Researcher: The target is the fumarate reductase iron-sulfur subunit, possibly just one domain: MKVKVYRFEPTVEEAEHYDCFDIPVIFEEKWTVMNVLDYIQEHCDSSLSYYKHSACGHGICGRCTLMVDGIPSLACTHVIEKGDEIVLEPLKGRKKVKDLVTI

The starting design is a 93-residue minibinder: MSEYEFRELEDVILNSIYMAYIYRNSEKKREKYYNKVAKYLSKYSSKEVEKVYKEVDEFYEKEYGLTYDEFRKEYEKEYGVKYNFDFKKYFNQ

Modelled complex:
């Protein structure tokens, strides 16, 4: 599966771009968007900054919010069920910090 | 209140408008989320909730130039979000 990820480095002049990763998603395993981000950080690019959902496990704290193919979602509960590509971007209306991390 | 509890409560307050955006198309899912928040808040005193709410207001004023209430209303309008949870009822009593 091709995963396009928004990248943002605030300390450089060309602060934003997209990276593409080829991720071995298995639909029967019910990979979440968080699982994909974990895989990218561990196996593809350890510099990827994203909020790993840590505390509530039930979608209460809202830290892992983002856009998936232009639709607002939670990375920790968004199951990838089909498709050849997804696009991951920061949630609309939040100030960008680095990559998928916003405030 | 521990530092961890403080930061978690900050997140719950701060991100609640974004959770309403995620559930923008389902009153049922928004109400289910609000009930979880209410149950979560019951773990804290009104003084604790008020303290953290004021920190969130200060953060929003610093980062956005708006109170949390003002930011939330603008976000609701911009992204078509209905937000109807009231944290202030937990400390204005």

How does it sit?

Modeller: The structures and binding effects here are all computed predictions, not experimental findings. Binder helix 1 runs across the target's Ala55 to Arg63 loop and reaches Pro72, Leu74 and Leu91. Helix 2 meets target Ile60, helix 3 meets Lys95 and Ile103, and helix 4 meets Lys92 and Gly93.

Researcher: The first step is p.Tyr75Trp. Binder Tyr75 hydrogen-bonds to target Lys92's backbone and touches Gly93. Does the variant at least match the reference, our best design so far?

Modeller: No, it is predicted to fall far short, with no reliable pose. Tryptophan is bulkier and lacks the hydroxyl, so it probably fits this loop poorly.

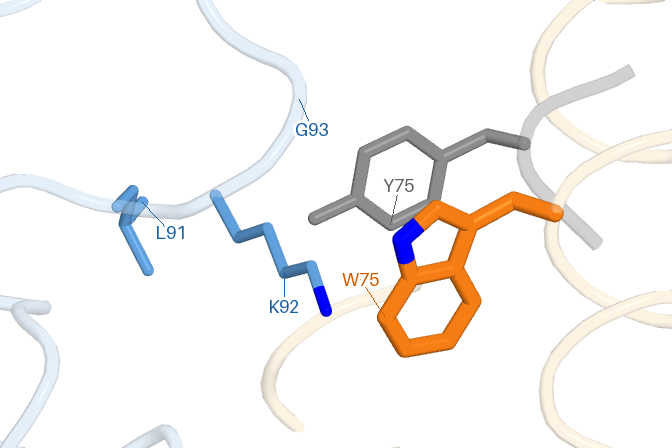
The p.Tyr75Trp swap, old side chain gray and new orange, with target Leu91, Lys92 and Gly93 in blue. These views use one predicted model apiece and draw its polar contacts as dashes; the text follows the consensus of the predictions, so the two can differ.

Researcher: Binder Tyr4 touches target Ala55, and binder Phe59 touches target Ile103. Does p.Tyr4Phe/p.Phe59Glu attach better?

Modeller: No, far less well in the prediction, and its placement is uncertain. A charge beside nonpolar Ile103 may be costly, though neither swap is isolated.

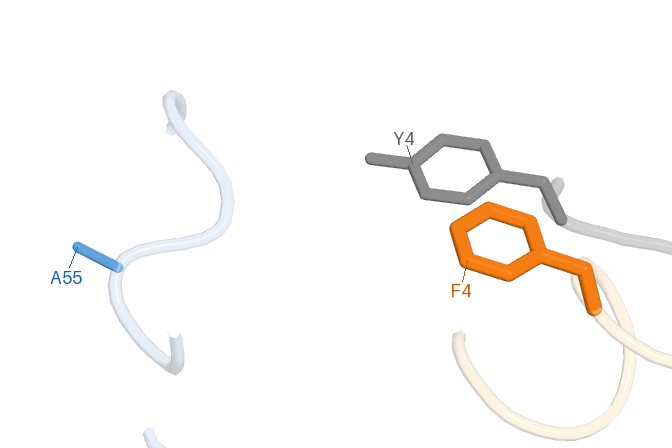
The p.Tyr4Phe swap beside target Ala55.

Researcher: Binder Met19 touches target Gly59, Gly62 and Leu74, while binder Lys36 and Tyr79 hydrogen-bond to the target backbone at His58 and Gly93, respectively. Is p.Met19Gln/p.Lys36Gln/p.Tyr79Leu an upgrade?

Modeller: No, a predicted downgrade. Gln19 keeps only Leu74, Gln36 grazes target Ile60, and Leu79 loses steady contact. The lost packing and hydrogen bonds probably outweigh gains elsewhere, including a salt bridge from binder Asp11 to target Arg94.

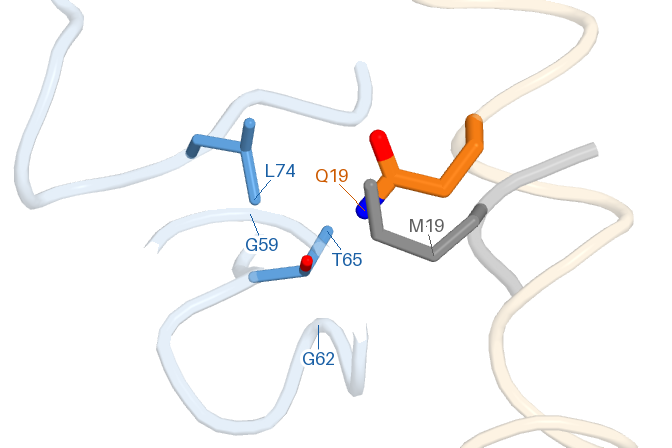
The p.Met19Gln swap near target Gly59, Gly62 and Leu74.

Researcher: Next, p.Tyr4Leu/p.Tyr23Ser/p.Phe59Ile replaces rings touching target Ala55, Leu74 (faintly) and Ile103, respectively. Is that bad news?

Modeller: Yes, very bad news for predicted binding. No dependable pose emerges. Smaller side chains may remove packing, but the blame cannot be divided.

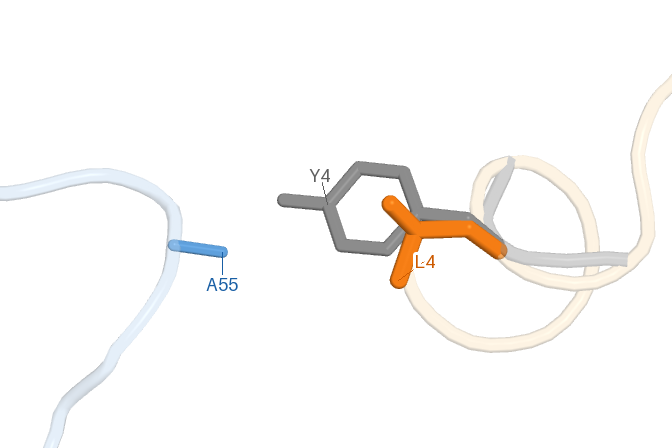
The p.Tyr4Leu swap, overlaid on the reference pose beside target Ala55.

Researcher: Binder Glu8 grazes target Ala55 and Cys56, binder Tyr18 lies against target Leu91 and Arg94, and binder Tyr75 bonds to target Lys92. What is the impact of p.Glu8Val/p.Tyr18Trp/p.Tyr75Trp?

Modeller: Strongly negative, most likely, with no trustworthy modelled pose. Trp75 does similar damage alone and could account for this.

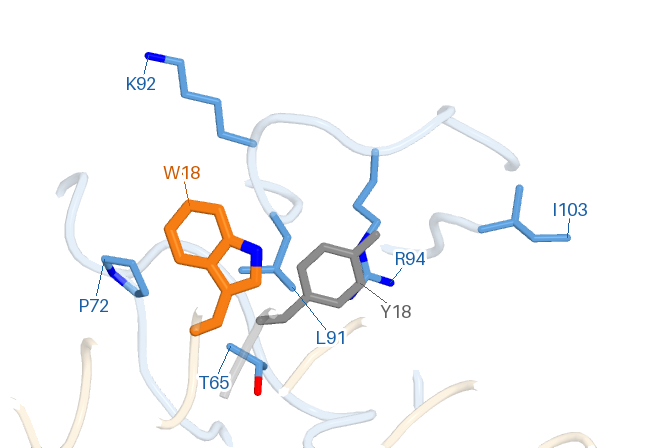
The p.Tyr18Trp swap near target Thr65, Leu91 and Arg94.

Researcher: Binder Ile22, on helix 1, contacts target Thr65, Pro72, Ser73 and Leu74. Does p.Ile22Val clear the reference's bar?

Modeller: Yes, it is predicted to surpass it and becomes the reference. Val22 keeps only Pro72 and Ser73. A smaller branched side chain may sit more comfortably against this strand.

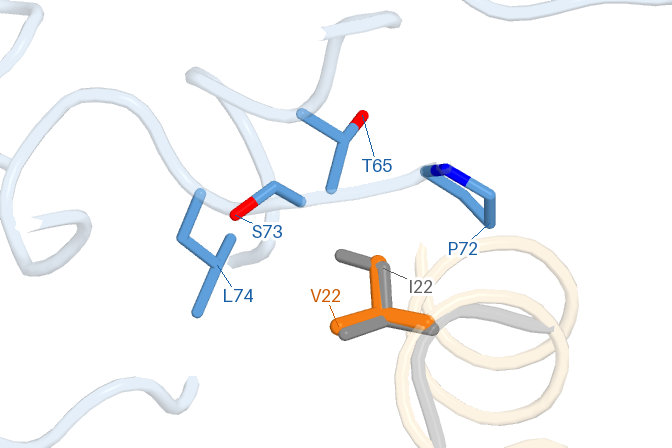
The p.Ile22Val swap among target Thr65, Pro72, Ser73 and Leu74.

Researcher: Does p.Val22Ser, at that contact with target Pro72 and Ser73, make the binder attach better?

Modeller: No, it is expected to attach far less well, without a settled pose. Small, polar serine probably offers too little nonpolar surface to the proline.

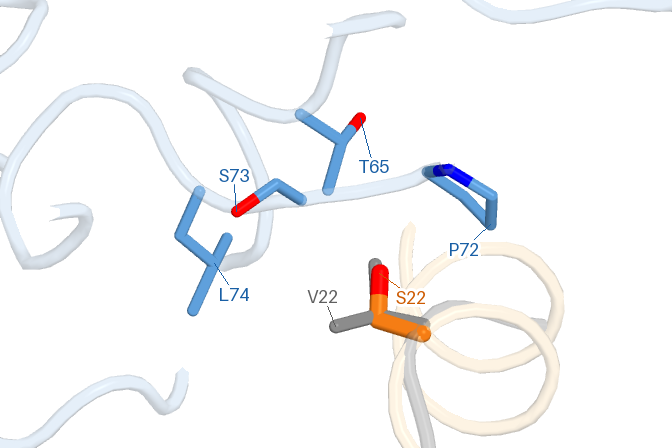
The p.Val22Ser swap, overlaid on the reference pose near target Pro72 and Ser73.

Researcher: Binder Tyr21 touches target Pro72 and Leu91, sharing the proline with binder Val22. Is p.Tyr21Phe/p.Val22Leu an upgrade?

Modeller: No, a large predicted downgrade, with no reliable placement. Leucine may crowd the strand, or the lost hydroxyl may matter.

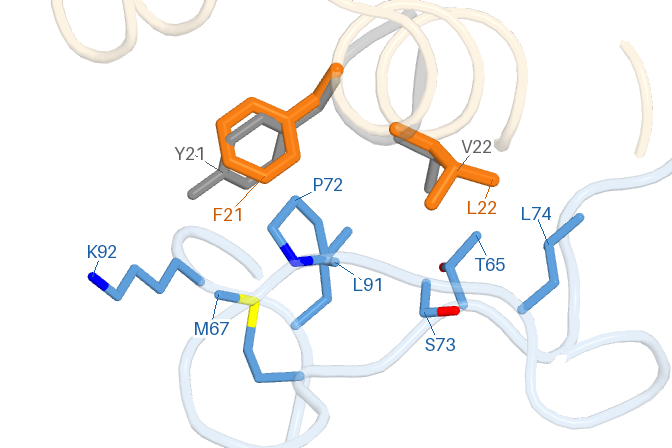
The p.Tyr21Phe/p.Val22Leu swaps, overlaid on the reference pose near target Pro72, Ser73 and Leu91.

Researcher: Binder Glu63, on helix 3, hydrogen-bonds through its backbone to target Lys95 and touches Ile103. Is p.Glu63Leu bad news?

Modeller: No, neither good nor bad in the prediction, so Glu63 stays. Leu63 rests against both target residues, and that packing perhaps offsets the lost bond.

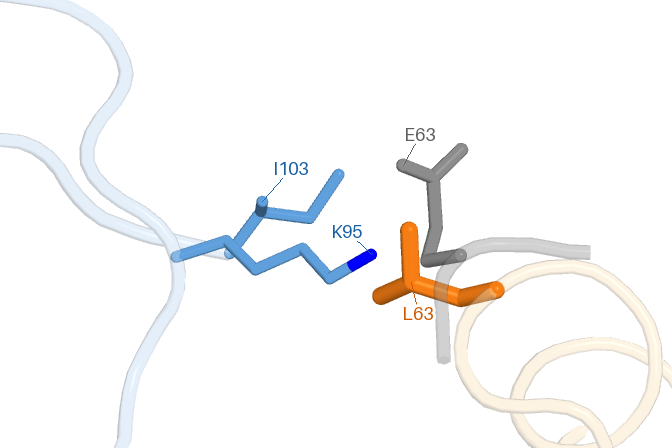
The p.Glu63Leu swap beside target Lys95 and Ile103.

Researcher: Binder Met19 now touches target Gly62 and Leu74, binder Ser26 has no lasting contact, and binder Tyr79 meets target Lys92 and Gly93. How does p.Met19Gln/p.Ser26Asp/p.Tyr79Leu affect binding?

Modeller: Very negatively, the prediction suggests, and no pose is convincing. The swaps at 19 and 79 also appear in an earlier losing step, making them suspects, though Asp26 may contribute.

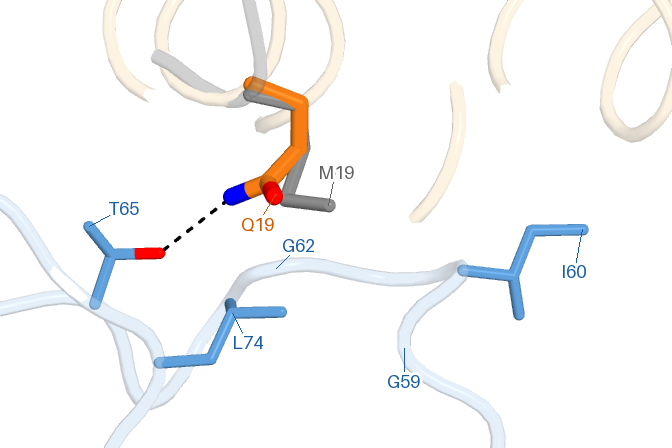
The p.Met19Gln swap near target Ile60, Gly62 and Leu74.

Researcher: With p.Tyr21Leu, the binder's ring against target Pro72 and Leu91 goes. Is that at least as good as the reference?

Modeller: No, it is predicted to fall short. Leu21 keeps both partners, and binder Glu63 gains a salt bridge to target Lys95, so the contacts don't explain the drop.

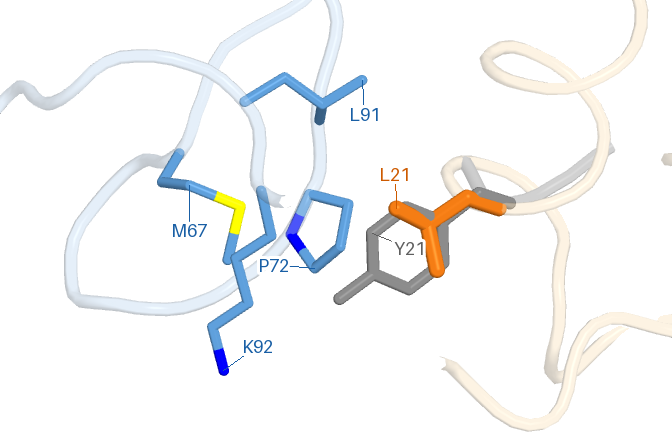
The p.Tyr21Leu swap near target Met67, Pro72 and Leu91.

Researcher: Does p.Met19Asn, alone at the contact with target Gly62 and Leu74, improve attachment?

Modeller: No, modelled attachment is far poorer and the pose unresolved. Short, polar asparagine probably cannot span that surface as flexible, nonpolar methionine does.

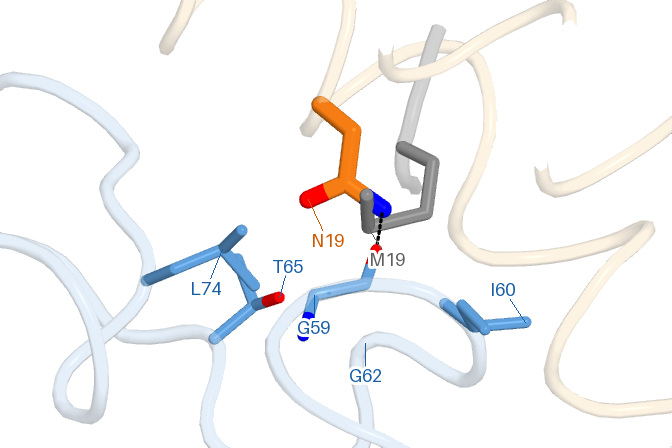
The p.Met19Asn swap near target Gly62, Thr65 and Leu74.

Researcher: Binder Tyr18 meets target Leu91 and Arg94, and binder Glu63 meets target Lys95 and Ile103. Is p.Tyr18Val/p.Glu63Asn an upgrade?

Modeller: No, a steep computed downgrade. Val18 keeps Leu91 but trades Arg94 for target Thr65, while Asn63 only brushes its partners. Binder Tyr75 also loses packing against target Lys92. Both shorter side chains may loosen the hold on this region.

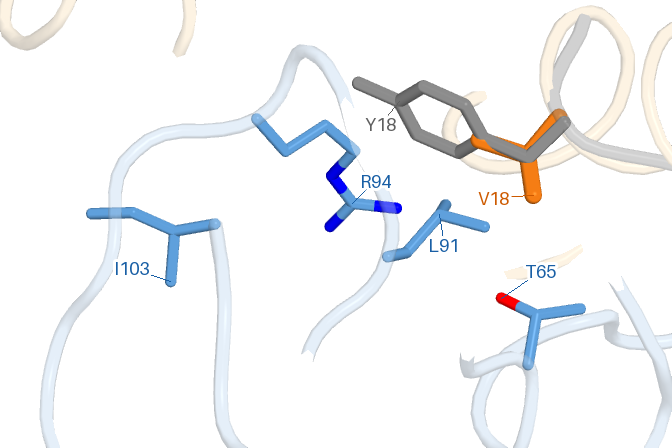
The p.Tyr18Val swap near target Thr65, Leu91 and Arg94.

Researcher: Binder Arg24 reaches from a loop to target Pro72. Is p.Arg24Lys bad news?

Modeller: No, it is predicted to be neutral, and Arg24 stays. Lys24 loses steady contact, while binder Asp11 gains packing against target Arg63. The loop contact seems dispensable.

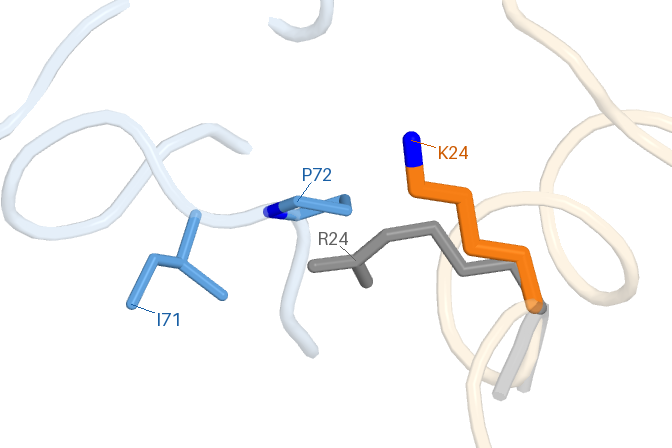
The p.Arg24Lys swap beside target Ile71 and Pro72.

Researcher: Binder Tyr44, in a loop, has no stable target contact, and binder Phe71, on helix 4, grazes target Gly93. What is the impact of p.Tyr44Phe/p.Phe71Tyr?

Modeller: Positive, according to the prediction, and both swaps join the reference. Tyr71 hydrogen-bonds to Gly93's backbone, which glycine leaves accessible. The added hydroxyl is a plausible cause, though it is not separated from Phe44.

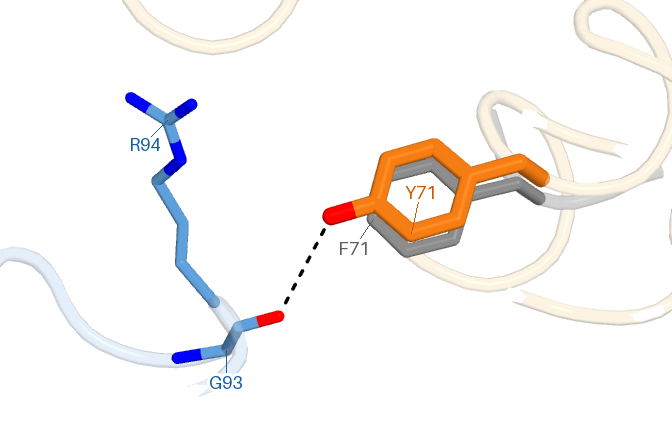
The p.Phe71Tyr swap beside target Gly93 and Arg94.

Researcher: Binder Tyr18 touches target Leu91 and Arg94, binder Tyr79 bonds to target Gly93, and binder Val81 lacks steady contact. Does p.Tyr18Ala/p.Tyr79Phe/p.Val81Ile clear the bar?

Modeller: No, its predicted binding falls short. Ala18 touches only target Thr65, Phe79 keeps its packing without the hydrogen bond, and Ile81 stays unengaged. Losing the ring at 18 may be the cost, but no swap is isolated.

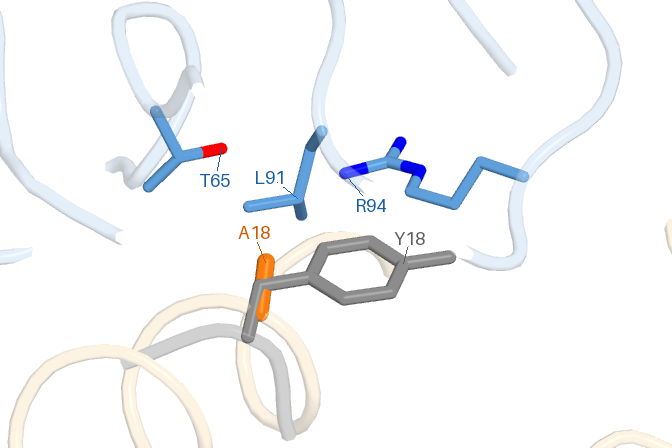
The p.Tyr18Ala swap near target Thr65, Leu91 and Arg94.

Researcher: Binder Leu14 brushes target Arg94, binder Val52 has no lasting contact, and binder Tyr79 sits against target Lys92 and Gly93. Does p.Leu14Lys/p.Val52Ala/p.Tyr79Phe attach better?

Modeller: Yes, it is predicted to, and all three swaps enter the reference. Lys14 and Ala52 make no steady contact, Phe79 again packs without the bond, and binder Tyr21 gains target Met67. These contacts don't reveal which swap helps, but the hydroxyl at 79 looks optional.

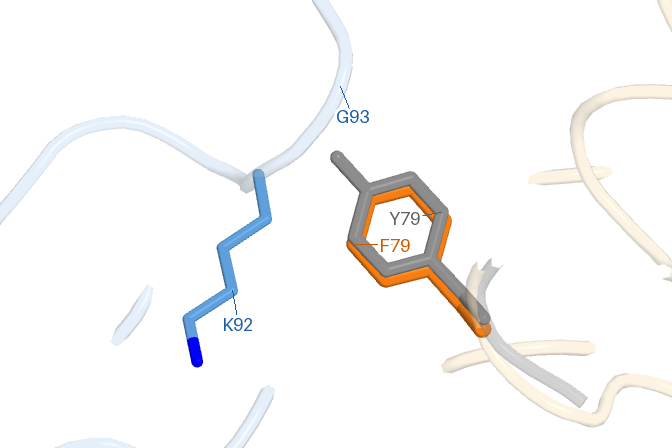
The p.Tyr79Phe swap beside target Lys92 and Gly93.

Researcher: Binder Glu8 grazes target Cys56, and binder Phe79 covers target Lys92 and Gly93. Is p.Glu8Ala/p.Phe79Ser an upgrade?

Modeller: No, a large predicted downgrade. Ala8 brushes target Ala55, and Ser79 disengages. Binder Tyr71 loses its hydrogen bond, and binder Tyr75 its packing against Lys92, suggesting the ring at 79 helps seat helix 4.

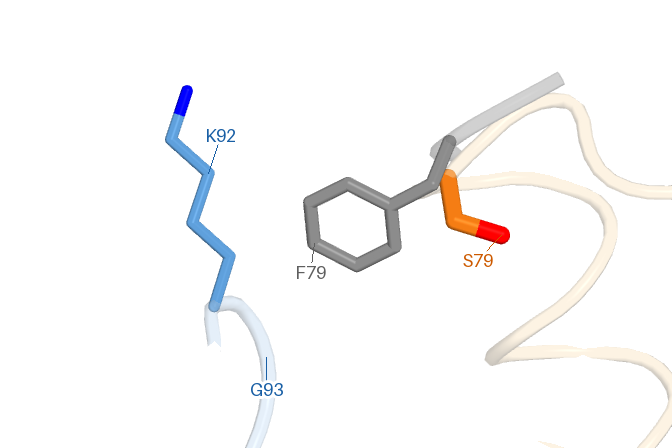
The p.Phe79Ser swap beside target Lys92 and Gly93.

Researcher: Which design is best overall?

Modeller: The one carrying p.Leu14Lys/p.Ile22Val/p.Tyr44Phe/p.Val52Ala/p.Phe71Tyr/p.Tyr79Phe. It is predicted to bind far better than the start, with a confidently modelled interface.

Its sequence is: MSEYEFRELEDVIKNSIYMAYVYRNSEKKREKYYNKVAKYLSKFSSKEVEKAYKEVDEFYEKEYGLTYDEYRKEYEKEFGVKYNFDFKKYFNQ

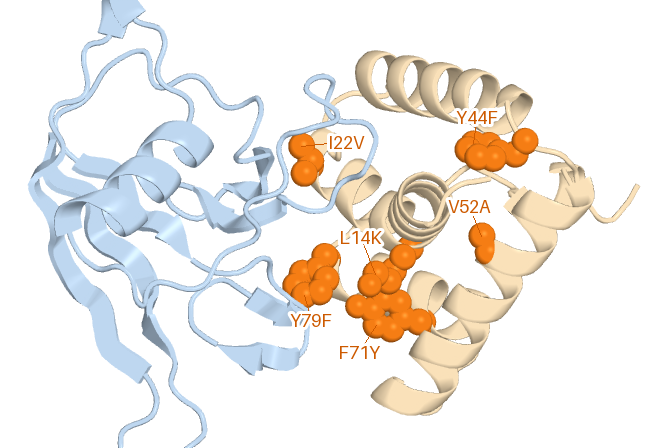
The final complex, target pale blue and binder pale orange, with side chains that differ from the start as orange spheres.

Researcher: What does this target want from a binder?

Modeller: On binder helix 1, the predictions favor Tyr18 against target Leu91 and Arg94, long nonpolar Met19 against target Gly62 and Leu74, and aromatic Tyr21 with compact Val22 at target Pro72. On helix 4, they favor tyrosines at 71 and 75 bonding to the backbone of target Gly93 and Lys92, supported by a ring at 79. Binder Phe59 covers target Ile103, while binder position 63 tolerates leucine and 24 tolerates lysine.

Binder Asp11, Asn15 and Tyr64 add polar contacts, and binder Val12, Tyr33 and Tyr40 surround target Ile60, but no step varies them.

The predictions disfavor asparagine at 19, leucine at 21, serine at 22 and tryptophan at 75. Less certainly, since those swaps come in combinations, they also argue against losing the rings at 18, 59 and 79.